# Shaping a minibinder against a Bacteroides ovatus acyltransferase

A tyrosine stands out among the leucines, isoleucines and valine of this helical site, offering both an aromatic face and a hydroxyl. It belongs to our target, an acyltransferase from Bacteroides ovatus. Every structure and binding effect we discuss is inferred by computation, not observed.

The target sequence: MLVIFLIHTYLYWGTSDRIRVICAKLIFKKSGNIDVINRRVYFGNGTNIVIGHHSTLGAQVNIPNDTIIGNYVMISRQTHILHGNHEFSRIDIPIKLQGDQGDRQTIIEDDVWIGMRSFLTPGRKLKKGTIVAACSVLTKDFDEYTVVGGNPAHFIKSRKL

The starting binder, 63 residues long: SMHLFLMEKLLKAMREEYPPEENPKYFKRFEELIEEFKASDDPDEQEAIAEQALEVALALKNA

Structure prediction before any mutation:
Amino acid sequence: MLVIFLIHTYLYWGTSDRIRVICAKLIFKKSGNIDVINRRVYFGNGTNIVIGHHSTLGAQVNIPNDTIIGNYVMISRQTHILHGNHEFSRIDIPIKLQGDQGDRQTIIEDDVWIGMRSFLTPGRKLKKGTIVAACSVLTKDFDEYTVVGGNPAHFIKSRKL
Amino acid sequence: SMHLFLMEKLLKAMREEYPPEENPKYFKRFEELIEEFKASDDPDEQEAIAEQALEVALALKNA
């Protein structure tokens, strides 16, 4: 995959929606029929990403290179998924000197909608049918078909009723 | 043009990863698209040709 960085640069600059989807399919580990990869989407090298059919990555979405995305997922613009954190368990040395907690993969199941400008802490599992309200900070996981929101995000309601 | 630059670099990378002799239809089609791109003066035609070339590369990856 010697050309991955060239394709990533091409994806970023002024290309049509169709070209962006094709470029993403060339990079990702597995892909379905992606509906939209919008402008300025960042996914690192992206070679471990899996994405299902009819999913959309909104403008300026930032996801780790190993994110698993199901079918009919909408990740709205400017959503940012974190991959790892600094270690901070010790108080006898500066946080900067404690290293990292390691990377944690995020999994987004089918029919999830993540509202714009949301942030997900490392290692989230968004179960089928979850709705994350705009501008939320998701720090834990919730049951399927749940509407959550806020900073930190909390249960708002079940869609199953 | 950025399209032509990418198409030529992608063809080079395709040759390094996939033997052309084992994949003659993909390489033939991709090379034809490069020549069609060079012959075109219409930016809309050029973009459509670039899309087709990327589709050929994708088909080869998935073969």
């Amino acid at each position: 995959m010697l050309v991955i960085f060239l394709i990533h640069t091409y994806l970023y600059w002024g290309t049509s929606d169709r070209i962006r989807v094709i470029c993403a399919k060339l990079i990702f580990k597995k892909s379905g029929n992606i509906d939209v990869i919008n402008r300025r989407v960042y996914f690192g090298n992206g070679t471990n990403i899996v994405i299902g059919h009819h999913s959309t990555l909104g403008a300026q979405v930032n996801i780790p290179n190993d994110t698993i995305i199901g079918n009919y997922v909408m990740i709205s613009r400017q959503t940012h998924i974190l991959h790892g954190n600094h270690e901070f368990s010790r108080i006898d040395i500066p946080i900067k000197l404690q290293g990292d907690q390691g990377d944690r993969q995020t999994i987004i199941e089918d029919d999830v909608w993540i509202g714009m400008r949301s942030f997900l802490t490392p290692g989230r599992k968004l179960k089928k049918g979850t709705i994350v309200a705009a501008c939320s900070v998701l720090t834990k996981d919730f049951d399927e078909y749940t509407v959550v929101g806020g900073n930190p995000a909390h249960f708002i309601k079940s869609r199953k009723l | 043009s950025m399209h032509l630059f990418l198409m030529e670099k992608l063809l080079k990378a395709m040759r390094e990863e996939y033997p052309p002799e084992e994949n003659p239809k993909y390489f033939k089609r991709f090379e034809e698209l490069i020549e069609e791109f060079k012959a075109s003066d219409d930016p809309d035609e050029q973009e459509a040709i670039a899309e087709q070339a990327l589709e050929v590369a994708l088909a080869l990856k998935n073969a």

The binder's first helix lies against target V3, L6, I7 and Y10, while its third runs from target S16 to F28. Mutations are always in the binder. We compare each variant with the best design so far, the reference.

## L10F/A13P/E17Y/K61R

Binder L10 and A13 rest on target V3, and E17 grazes target M1. Binder K61 lies against target L26 and hydrogen-bonds to the backbone of K25, L26 and F28.

The modelled interaction gets weaker, with no dependable pose to inspect. Proline may disrupt the first helix, but we cannot separate the mutations.

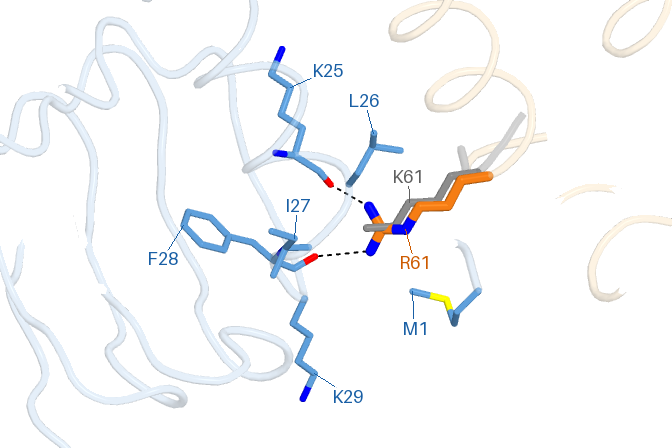
K61R near target K25, L26 and F28, with the old side chain gray, the new one orange and target residues blue. Throughout, dashed lines are the polar contacts of just the one model drawn; some don't hold up in repeat predictions, and the text doesn't count them.

## M2W/A13W/K61V

Binder M2 touches target Y10, A13 meets V3, and K61 bonds to the target backbone.

This combination weakens the modelled interaction and leaves the pose uncertain. Valine cannot make lysine's side-chain hydrogen bonds, and the tryptophans may crowd the interface.

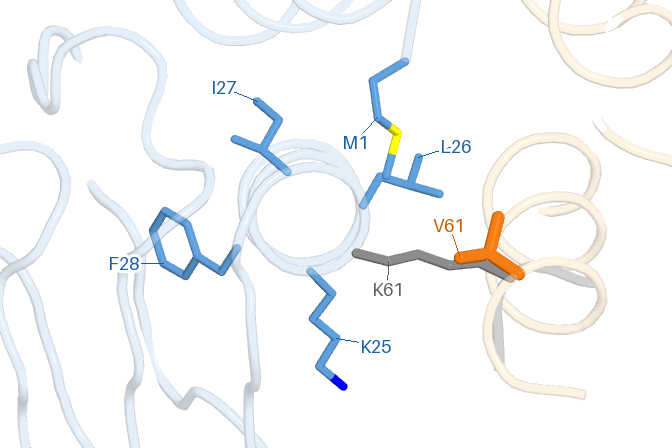
K61V near target K25, L26 and F28, with the variant overlaid on the reference pose.

## L6A/A50S/E51H/E55Q

Binder L6 nestles against target L6, I7 and Y10, which A50 only brushes. Binder E51 hydrogen-bonds to target S16, touches I19 and forms a salt bridge with R18, while E55 lies on I22.

We get a weaker modelled interaction and no reliable placement. Shrinking the leucine and removing negative charge near R18 could both contribute.

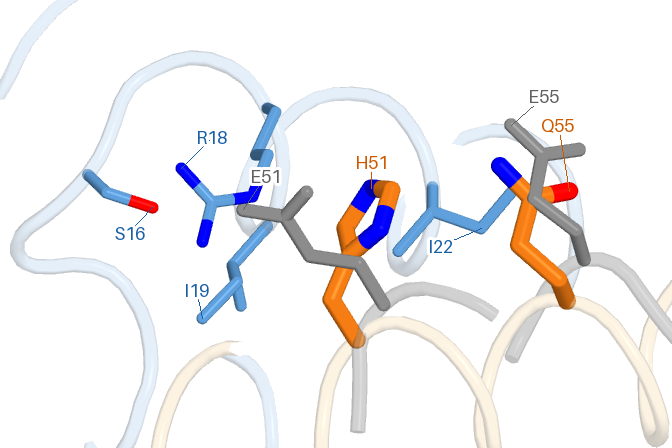
E51H/E55Q beside target S16, R18, I19 and I22.

## A13K

Binder A13 offers just a methyl group to target V3.

The modelled interaction gets stronger, and this variant becomes the reference. K13 still touches V3, so the contacts alone don't explain the gain. Perhaps lysine's long hydrocarbon stem covers more of the valine while its charge stays in water.

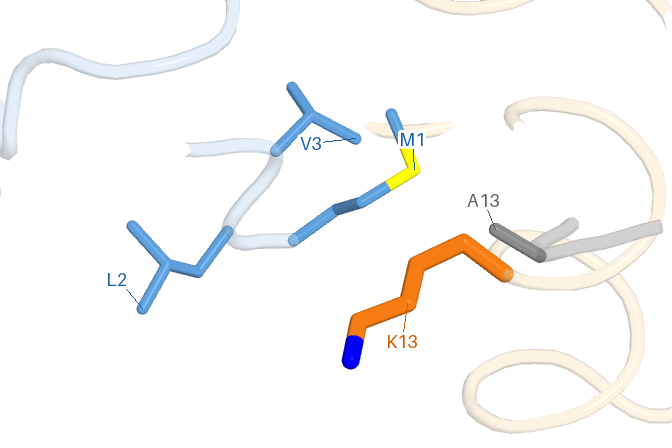
A13K beside target M1, L2 and V3.

## L10I/E47M/E51L/A57V

In this reference, binder L10 sits on target V3, and E47 touches I19 and hydrogen-bonds to T15. Binder E51 pairs with target R18 and contacts I19, while A57 skims L26.

The result is a weaker modelled interaction, without a trustworthy pose. The added hydrophobic surface may not make up for the glutamates' polar bonds.

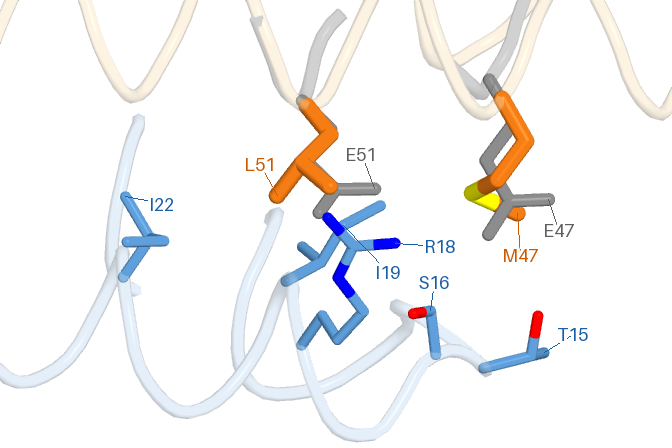
E47M/E51L near target T15, R18 and I19.

## E17L/A50L/L54V

Binder E17 and A50 lightly touch target M1 and Y10, respectively. Binder L54 sits among target Y10, I19 and I22.

Here the modelled interaction gets much weaker, and no convincing arrangement emerges. Valine is shorter than leucine and less comfortable in a helix, so L54V is a suspect, though it is not tested alone.

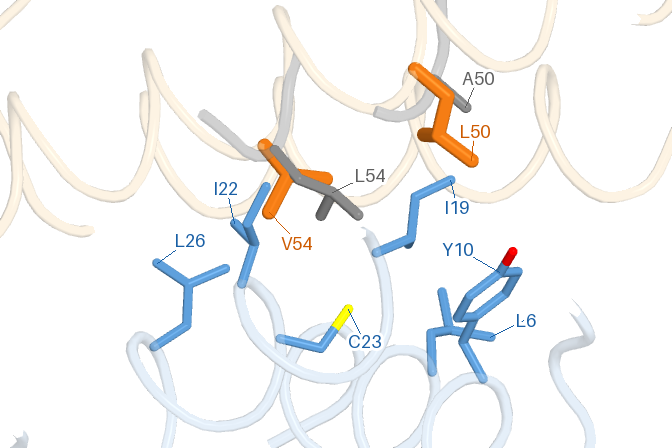
A50L/L54V among target Y10, I19 and I22.

## K9A/K13Y/A50L

Binder K9 has no consistent partner in this reference, K13 leans on target V3, and A50 hardly reaches target Y10.

The modelled interaction becomes much stronger, giving us a new reference. A9 and Y13 both contact V3, and L50 settles against target Y10 and I19. Binder F5 gains target L2, and the backbone at binder M2 and H3 hydrogen-bonds to Y10, although E47 loses its bond to T15.

Closer hydrophobic packing on both helices is a plausible reason, but no single mutation can take the credit. Notice that A50L also appears in the previous variant: a combination can hide what each part does.

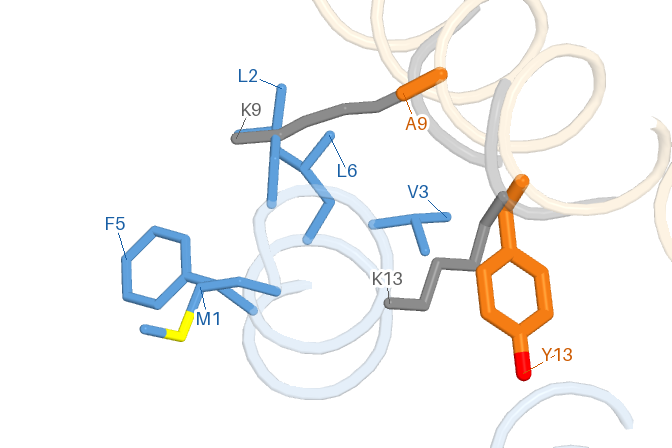
K9A/K13Y beside target L2, V3 and L6.

## L6V/E47D/L58S

Binder L6 now contacts target L6 and Y10, E47 rests on I19, and L58 covers K25 and L26.

A much weaker modelled interaction follows, with the pose unresolved. Every replacement is shorter, so the binder probably gives up nonpolar packing across the site.

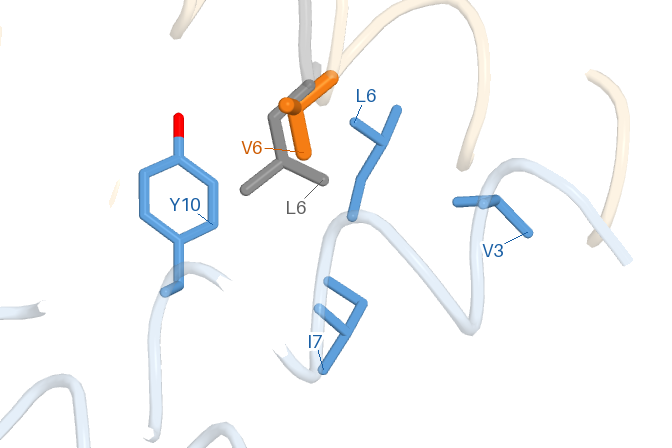
L6V facing target V3, L6, I7 and Y10.

## Y13D

Binder Y13 lies against target V3.

With this single mutation, the modelled interaction weakens. D13 still touches V3, but binder A9 no longer does, and the M2 backbone loses its bond to target Y10. A short, charged side chain probably covers the valine poorly, which would fit lysine's earlier advantage over alanine.

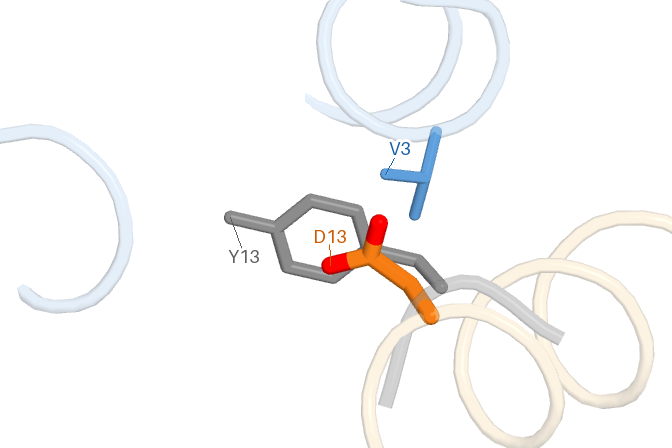
Y13D beside target V3.

## H3M/F5Y/E55W

Binder H3 lies on target Y10 and hydrogen-bonds to it through both side chain and backbone. Binder F5 touches target L2 and L6, while E55 contacts I22 and forms a salt bridge with R18.

The modelled interaction weakens sharply. M3 stays on Y10, Y5 on L6 and W55 on I22, but the H3 hydrogen bonds, the L2 contact and the E55 salt bridge disappear, as does the M2 backbone bond. Packing alone seems a poor substitute for these polar links.

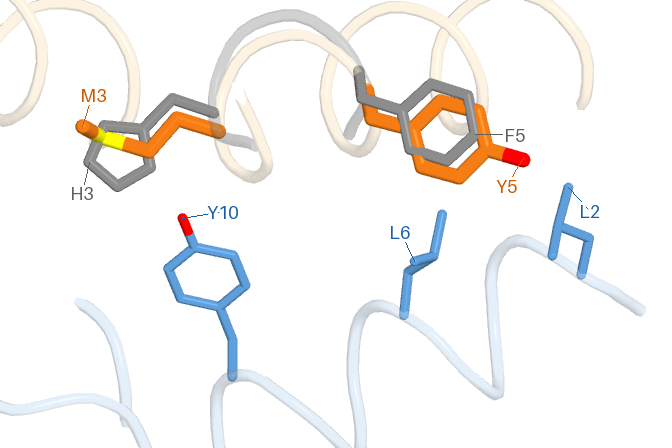
H3M/F5Y near target L2, L6 and Y10.

## L10K/E47D/E55D

Binder L10 meets target V3, E47 meets I19, and E55 reaches both R18 and I22.

These mutations make the modelled interaction far weaker. K10 keeps V3, but D47 only brushes I19, and D55 holds the salt bridge while losing I22. Binder E51 gains I19 but loses its salt bridge, and L54 comes off I19. Aspartate keeps the charge yet may lack the reach, and lysine may also be costly beside V3.

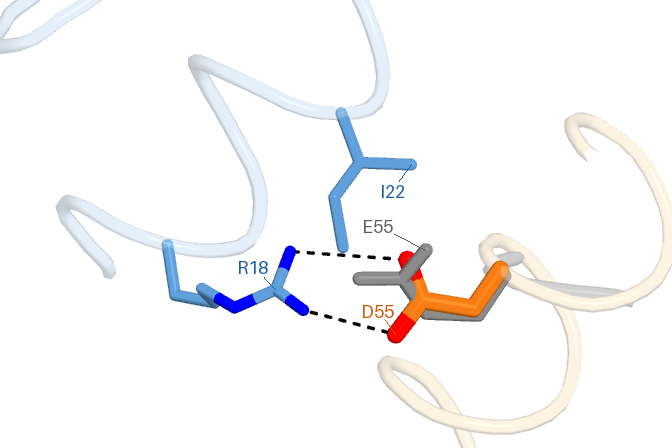
E55D near target R18 and I22.

## L6I/L58F/K61R

Binder L6 sits on target L6 and Y10, and L58 on K25 and L26. Binder K61 bonds to the backbone around target L26.

Again the modelled interaction is much weaker, and we have no credible pose. Each swap preserves chemical character, which suggests that shape matters in at least one of these places.

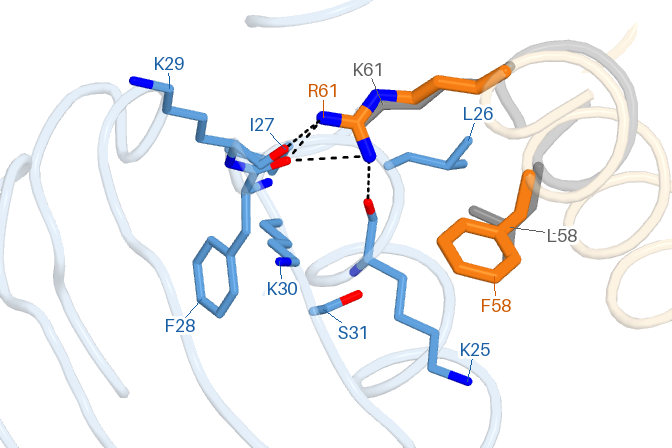
L58F/K61R beside target K25, L26 and F28.

## Y18K

Binder Y18 sits in a loop, with no lasting contact to the target.

The modelled interaction is essentially unchanged, so we keep the reference. K18 finds no partner either, and a new contact between binder Y13 and target M1 brings no clear benefit.

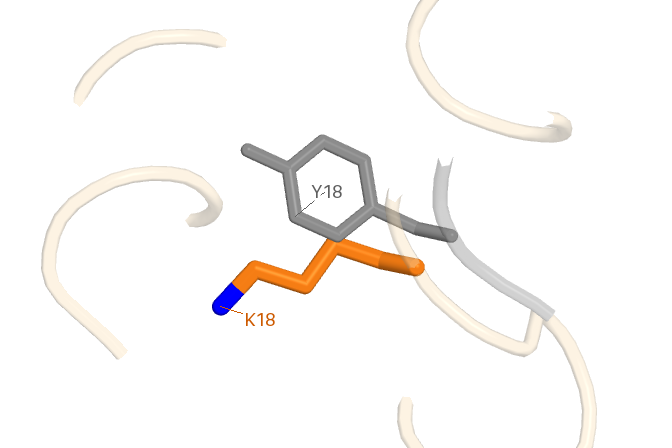
Y18K, with no target residue close enough to draw.

## E22S

Binder E22, on the second helix, has no regular partner on the target.

The modelled interaction holds about level, and the reference stays. S22 also remains clear of the target, which probably explains the small effect, even though binder E51 picks up target I19.

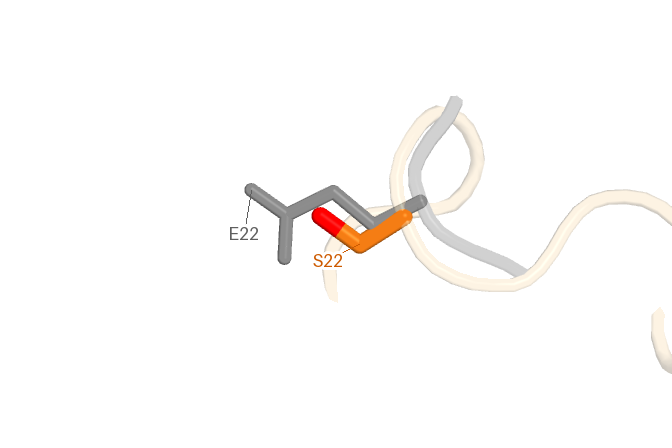
E22S, with no target residue within drawing range.

## E51R

Binder E51 lies along target R18 and forms a salt bridge with it.

Reversing this charge gives a weaker modelled interaction. R51 touches R18 and I22, but the salt bridge is gone and binder L54 loses target I19. The likely cause is that like charges now sit where opposite ones did.

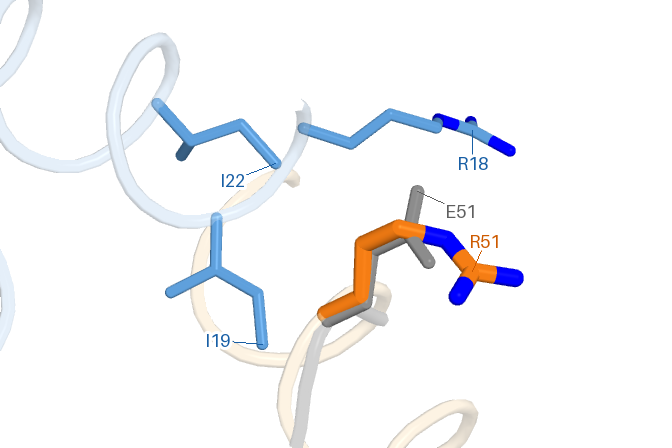
E51R among target R18, I19 and I22.

## F5I/E21P/P24E/F30M

Binder F5 rests on target L2 and L6. Binder E21, P24 and F30, on the second helix, make no sustained target contact.

The modelled interaction strengthens, and we carry all these mutations forward. I5 only grazes L2 and L6, and the other new residues stay off the target. Binder A9 gains target L2 and L54 gains C23, while the M2 backbone bond to Y10 is lost. The binder may seat itself a little differently, but the contacts don't clearly explain the gain.

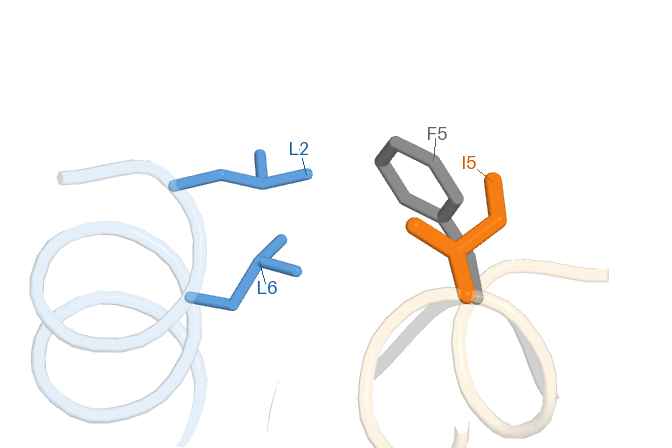
F5I beside target L2 and L6.

## The best design

That variant is the best overall: SMHLILMEALLKYMREEYPPPENEKYFKRMEELIEEFKASDDPDEQEAILEQALEVALALKNA

It carries F5I/K9A/A13Y/E21P/P24E/F30M/A50L. Its modelled interaction is much stronger than the starting design's, and its interface is predicted with confidence.

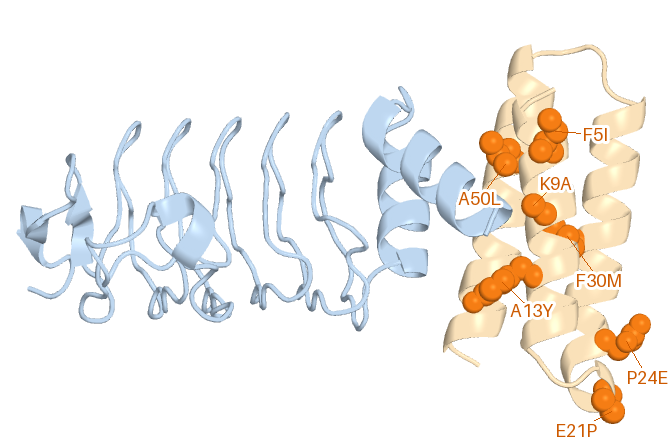
The whole complex, with the target pale blue, the binder pale orange and side chains that differ from the start as orange spheres.

## What this target wants

Around target Y10, the predictions favor hydrophobic cover from binder M2, L6 and L50, with H3 supplying hydrogen bonds. At target V3, they favor a small A9, a nonpolar L10 and a long or aromatic side chain at 13, where lysine does better than alanine and tyrosine better than aspartate.

On the binder's third helix, they favor leucines at 50, 54 and 58 along target I19, I22 and L26. Glutamates at 47, 51 and 55 supply reach, with the latter two pairing with target R18, and K61 bonds to the target backbone. Most of these preferences come from combined mutations, so they remain tentative.

The clearest things to avoid are aspartate at binder position 13 and arginine at 51. The predictions also caution against shortening the interface leucines and glutamates, giving up hydrogen bonds for bulk, and assuming that a chemically similar residue will fit.